A binder for this site on the DUF3368 domain-containing protein from unclassified Candidatus Altiarchaeales faces a mixed surface. Nonpolar side chains lie beside charged residues and exposed backbone, and covering a polar group costs it the hydrogen bonds it makes with water.

Target sequence: MAVACNSSPLIAMSKIGLLDILKSYFKEVYISEAVYNEVVIDGGDLFGATEVRKACWIKTRKVRNKAAVNALCMSIHKGEAETIILADELNADLVVMDDLYGKHAAQEMGLKAIGTLGILVKAASDDKINLPDTLGRLRSSGFWISDELYDGLLEL

Starting minibinder: MKELLEKFKKLIKQFPDTKEKKKMKKVYKIWKVIKKFVKNEEDKENAEMDLEWEIALYEKKLQ

This is the structural model for those sequences.
């Protein structure tokens, strides 16, 4: 299954050392030039940028339909717009992104959308990760999770 | 979220008692905790989209 991935899931997964989880679930992972610039160029030497730059299995592609991207940019960020249009051009049926409004835009284009949390829950169910430990590391890296949710998951 | 979890619970019953059913029960427990403690309406809706995707994966495994 091929997917197009936005910046937030890439950064989150890279920061916690789980970028390879994407490779384990998706045969081909594509990112747009806007996403590459945001994660790798703007990230510089941050740990997220380095791991994505080294991941040869993440393929960067130029989005061809720039008019469609511009239309979506009226309501969502460029990285999200490029991710959606790239998925459409690749005939993929799934995008990976965390923003609710980006996910809604993907649905309106006939795509399925999943975020970091959904991927991590699936990885936990497959015994690939310890979910409370992983979410704890996400919180430490700046990903907001309430104390109540975190404590509730620890007791599982 | 309540309707999706009820849908998932019914789906679990349709699976034979295998490793797959055990995984589904673990997933169900995780999403129940998420439902209990996610208060923000945007976060709830966002989580529901992820749960919908996971339910769809298991639905495909049946047929």
């Amino acid at each position: 299954m091929a997917v197009a991935c936005n910046s937030s899931p890439l950064i989150a997964m890279s920061k916690i050392g789980l970028l390879d989880i994407l490779k384990s679930y998706f045969k081909e992972v594509y990112i747009s030039e806007a996403v590459y610039n945001e994660v790798v160029i703007d990230g510089g030497d941050l740990f997220g940028a380095t791991e994505v730059r080294k991941a040869c299995w993440i393929k960067t592609r130029k989005v061809r339909n720039k008019a469609a991207v511009n239309a979506l940019c009226m309501s969502i960020h460029k990285g999200e717009a490029e991710t959606i249009i790239l998925a459409d051009e690749l005939n993929a049926d799934l995008v990976v992104m965390d923003d609710l409004y980006g996910k809604h835009a993907a649905q309106e284009m006939g795509l399925k959308a999943i975020g970091t949390l959904g991927i991590l829950v699936k990885a936990a169910s497959d015994d690939k990760i310890n979910l409370p430990d992983t979410l704890g590391r996400l919180r430490s890296s700046g990903f907001w999770i309430s104390d109540e949710l975190y404590d509730g998951l620890l007791e599982l | 979220m309540k309707e999706l979890l009820e849908k998932f619970k019914k789906l679990i019953k349709q699976f034979p008692d295998t490793k797959e059913k055990k995984k589904m029960k673990k997933v169900y427990k995780i999403w129940k905790v998420i439902k209990k403690f996610v208060k923000n309406e945007e976060d709830k809706e966002n989580a529901e989209m992820d749960l919908e995707w996971e339910i769809a994966l298991y639905e495909k495994k049946l047929q």

The 63-residue binder lays its second helix against a largely hydrophobic patch around target V121, L149 and L153, and its third against a more polar stretch from target D98 to G118. All structures and binding outcomes here are computational estimates that experiments would have to confirm. Each variant is made from, and compared with, the best design so far, called the incumbent.

D50→S, in the third helix, is predicted to bind far worse. The aspartate forms a salt bridge with target K103 and hydrogen bonds to the backbone of target G115 and G118. The shorter, neutral serine only grazes that site, and binder N46 also loses its hydrogen bond to target D98. Losing this polar network probably explains the drop, and D50 stays.

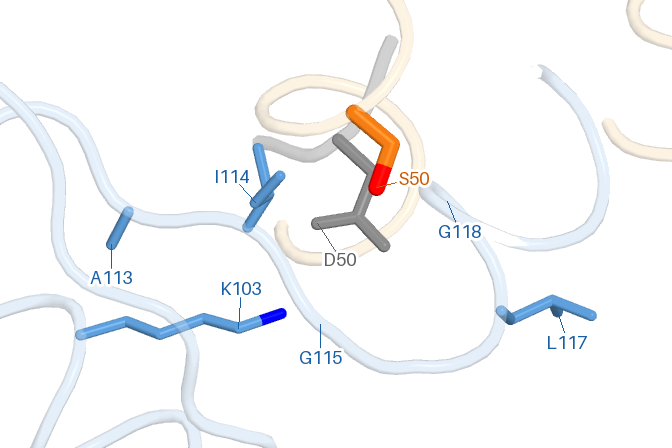
D50→S near target K103, G115 and G118, with the old side chain gray, the new one orange and target residues blue. Each close-up shows one of several predicted models, with close polar atoms joined by dashes; the text follows the consensus of the predictions, so the two can differ.

K26→N + E42→V + N46→E is expected to be a weaker binder. Position 26 gives up its salt bridge with target D127 and its hydrogen bond to target A124, while V42 cannot hydrogen bond to target Y101. E46 gains a salt bridge with target K103 but brings negative charge close to target D98. Any of these costs could contribute.

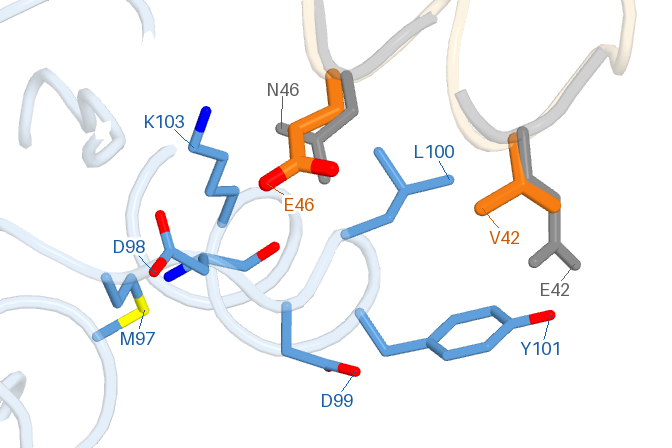
N46→E and E42→V beside target D98, L100, Y101 and K103.

E52→K is predicted to be neutral and is not kept. This third-helix glutamate only brushes target Q107, and the lysine finds no lasting partner, so reversing the charge seems to have little to disturb.

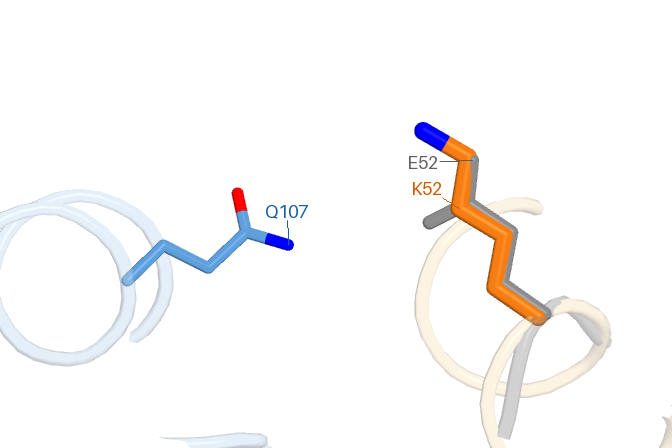
E52→K beside target Q107.

V27→M, in the second helix, is predicted to bind better. Valine scarcely reaches target V121 and S125, whereas the longer, flexible methionine rests against target K122 and S125. Nearby, binder K23, K26 and I34 also gain packing, which suggests a closer fit along the helix. This variant becomes the incumbent.

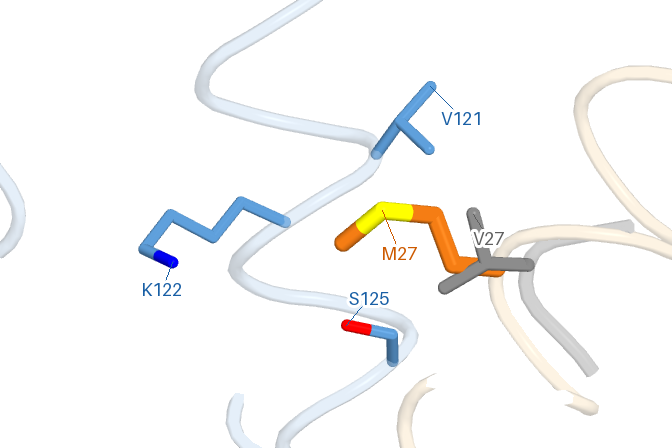
V27→M with target V121, K122 and S125.

M27→A + M49→Q comes out level by the score. Alanine surrenders the methionine's packing, while Q49 in the third helix trades contact with target H104 for a hydrogen bond to target Q107. A loss and a gain may cancel, though neither change is tested alone. Both methionines stay.

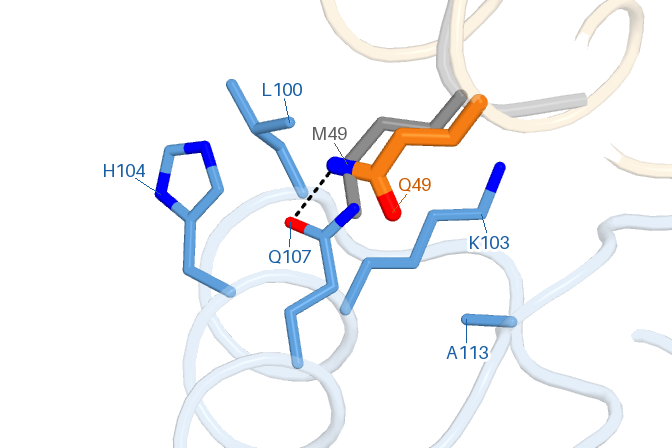
M49→Q among target K103, H104 and Q107.

I34→V + D50→N + E54→K is predicted to be strongly deleterious. In the incumbent, I34 touches target L117 and L149, D50 engages target K103 and the glycine backbone, and E54 pairs with target K122. Removing both acids plausibly breaks both salt bridges, but the variant cannot be placed reliably on the target, so its contacts are unknown.

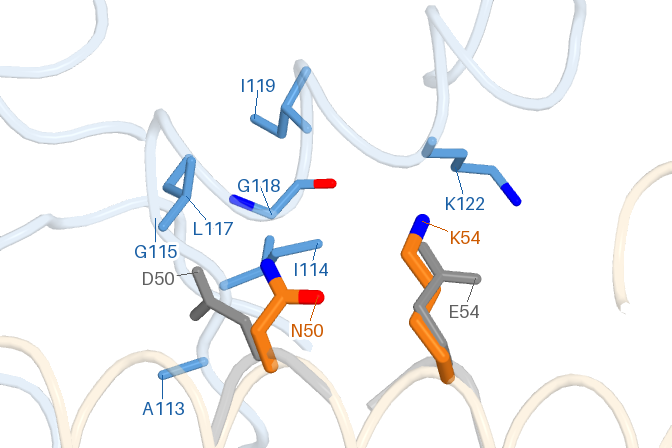
D50→N and E54→K, overlaid on the incumbent's pose, near target G115, G118 and K122.

K23→Q + W53→T is superior by the score. Q23 still lies against target S125 and D126, without the salt bridge to the latter. In the third helix, a tryptophan spanning target L94, K112 and I114 gives way to a threonine that hydrogen bonds to the backbone of target A113. Binder A56 now meets target K112, and binder Y58 bonds to target K122. Less bulk may let this helix settle, although the two effects are not separated. Both changes carry forward.

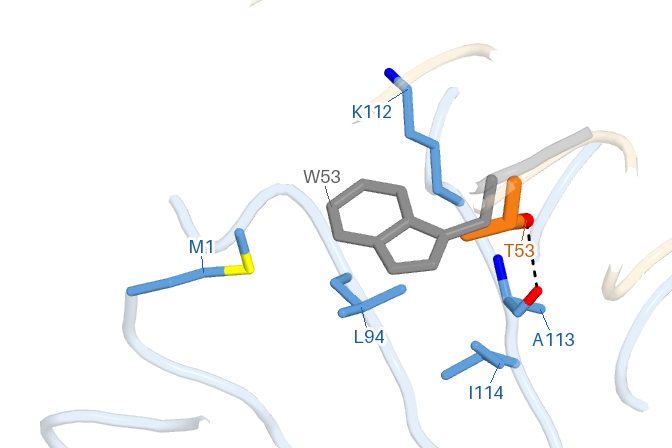
W53→T with target L94, K112, A113 and I114.

With E42→K, predicted binding is about the same. Either side chain lies on target L100 and hydrogen bonds to target Y101, so the sign of the charge appears unimportant here. E42 remains.

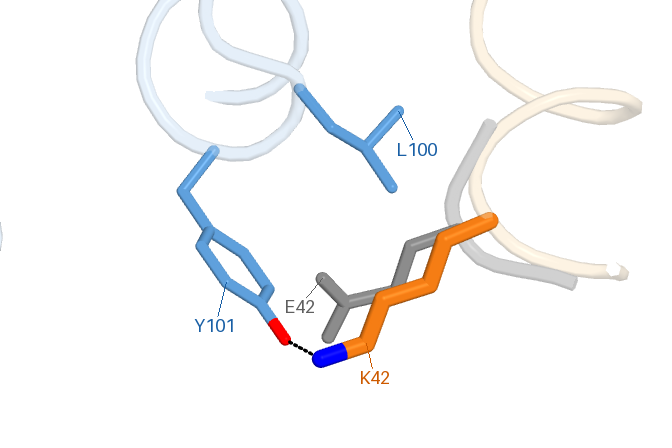
E42→K next to target L100 and Y101.

D50→Q + L57→I + K60→R is predicted to bind worse. Glutamine preserves the backbone hydrogen bonds to target G115 and G118 but lacks the salt bridge with target K103. Farther along the helix, I57 gains packing against target M1, while R60 loses the lysine's salt bridge with target D93. The lost charge pairs are a likely cause, despite a new one between binder E54 and target K122.

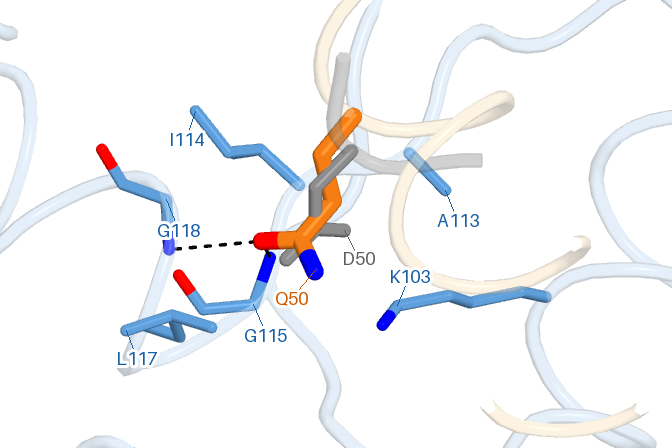
D50→Q beside target K103, I114, G115 and G118.

Q23→F + F37→Q is expected to bind about as well as the incumbent, which stays. Both second-helix positions keep their partners: target S125 and D126 for position 23, and target E148, L149 and G152 for position 37. Neither contact seems to require an aromatic ring.

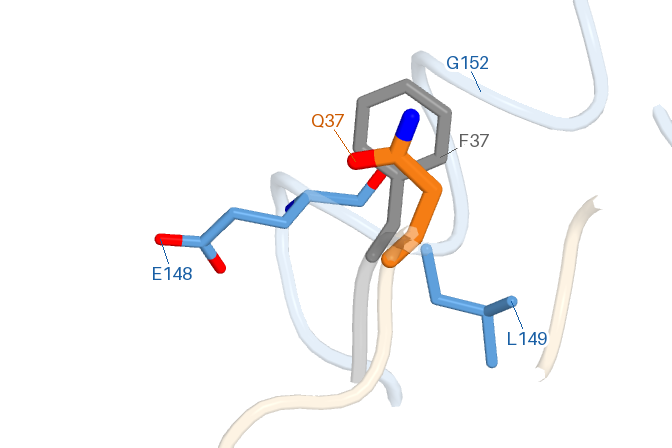
F37→Q against target E148, L149 and G152.

For I30→M + E45→Q, the prediction is neutral. Methionine covers the same hydrophobic patch as isoleucine and adds target A124, while Q45 stays on target L100 but loses the hydrogen bond to target H104. These effects may be small or offsetting, and neither change is adopted.

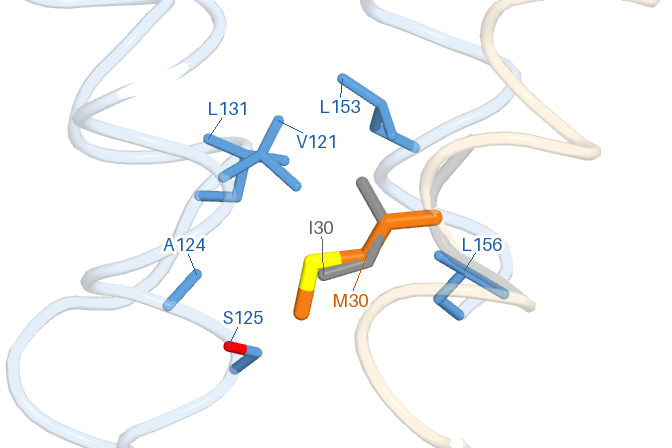
I30→M among target V121, A124, L131 and L156.

K26→R + E52→T ties by the score and is set aside. Arginine maintains the salt bridge with target D127, though not the hydrogen bond to the backbone of target A124. Position 52 goes from marginal contact with target Q107 to no stable contact, so the interface changes little.

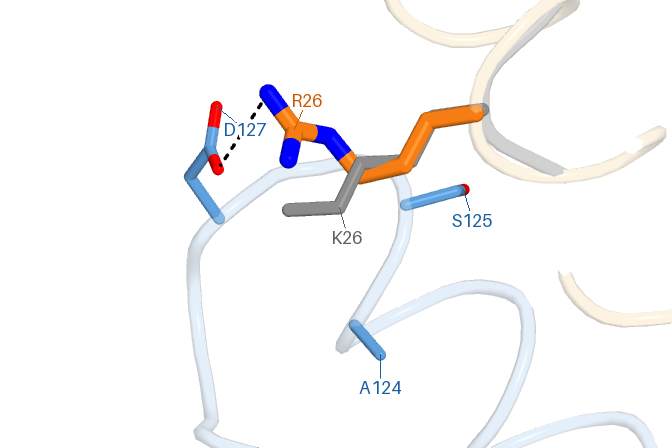
K26→R near target A124, S125 and D127.

K32→E + D43→E + E54→N is expected to be a stronger binder. D43, early in the third helix, has no lasting partner. Glutamate, one methylene longer, reaches target W144, S146 and L149 and hydrogen bonds to both the backbone and side chain of S146. Position 32 stays out of contact, and N54 loosens the packing against target I114. The added reach of E43 is the likeliest explanation, but no variant isolates it. All three changes enter the incumbent.

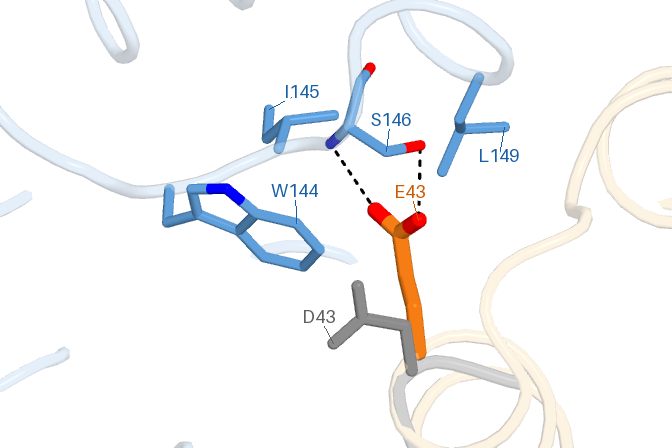
D43→E with target W144, S146 and L149.

K26→D leaves predicted binding essentially unchanged. Aspartate still touches target S125, but it loses the hydrogen bond to target A124 and faces target D127 with a like charge. The contacts do not explain why this is tolerated; perhaps water screens the charges. K26 is retained.

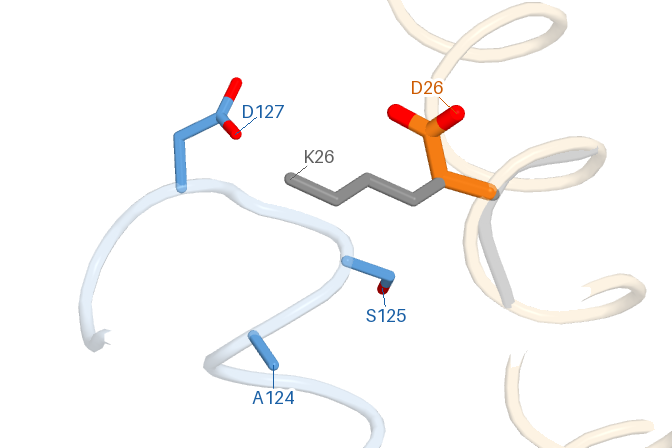
K26→D near target A124, S125 and D127.

Q23→K + M49→V is predicted to be neither beneficial nor deleterious, so the incumbent stands. The restored lysine only skims target S125 and D126, without its earlier salt bridge. Valine keeps contact with target K103 and Q107 and exchanges target H104 for A113, suggesting that a smaller side chain can serve here.

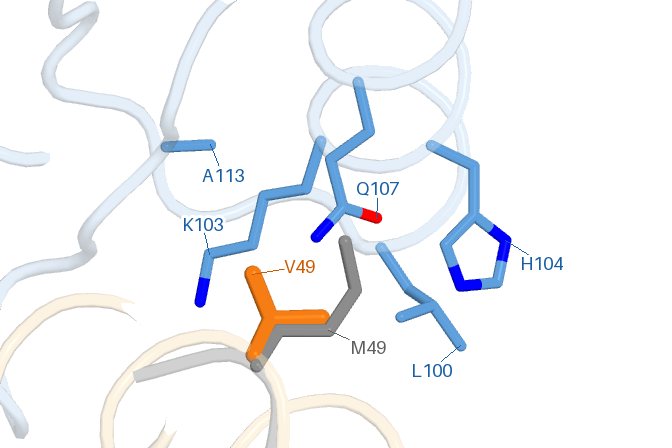
M49→V among target K103, H104, Q107 and A113.

E42→K + N54→H is on a par with the incumbent by the score and is not kept. Position 42 stays on target L100. Where asparagine makes only glancing contact, histidine sits against target I114, G118 and V121 and hydrogen bonds to the G118 backbone. Why these extra contacts bring no predicted gain is unclear.

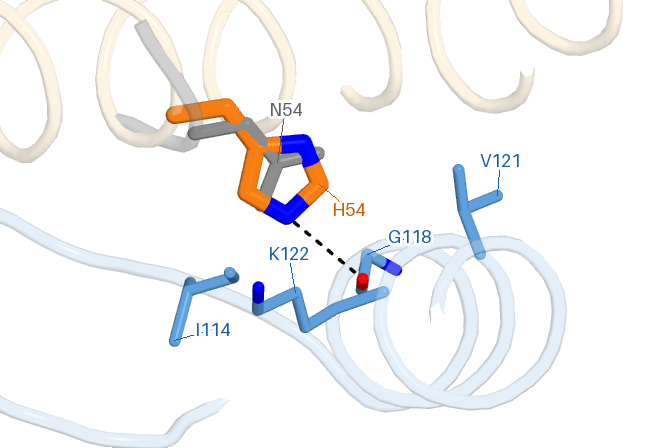
N54→H with target I114, G118, V121 and K122.

The best design overall carries K23→Q + V27→M + K32→E + D43→E + W53→T + E54→N. It is predicted to bind far better than the starting design, and its interface is modelled with confidence.

Final sequence: MKELLEKFKKLIKQFPDTKEKKQMKKMYKIWEVIKKFVKNEEEKENAEMDLETNIALYEKKLQ

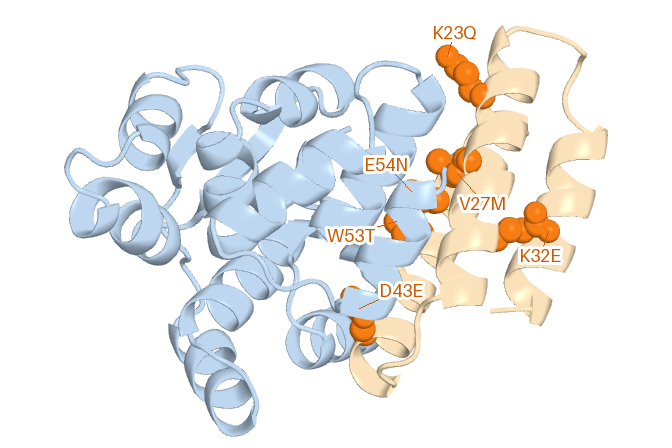
The final complex, with the target pale blue, the binder pale orange and side chains that differ from the start as orange spheres.

The predictions favor, most clearly, aspartate at binder position 50, where one short carboxylate serves both target K103 and the backbone of target G115 and G118. Every variant that replaces it fares worse, although only serine is tested alone. On the binder's second helix, M27, I30, W31, V33 and I34 supply nonpolar packing, with methionine preferred to valine at 27. On the third, the favored combinations include a glutamate at 43 that reaches target S146 and a small hydrogen-bonding threonine at 53 in place of tryptophan.

Binder positions 23, 26, 37, 42, 49 and 52 tolerate at least some substitution, and an added contact does not guarantee a predicted gain. The predictions argue against removing the carboxylate at 50 and, more tentatively, against placing an acid at binder position 46 beside target D98.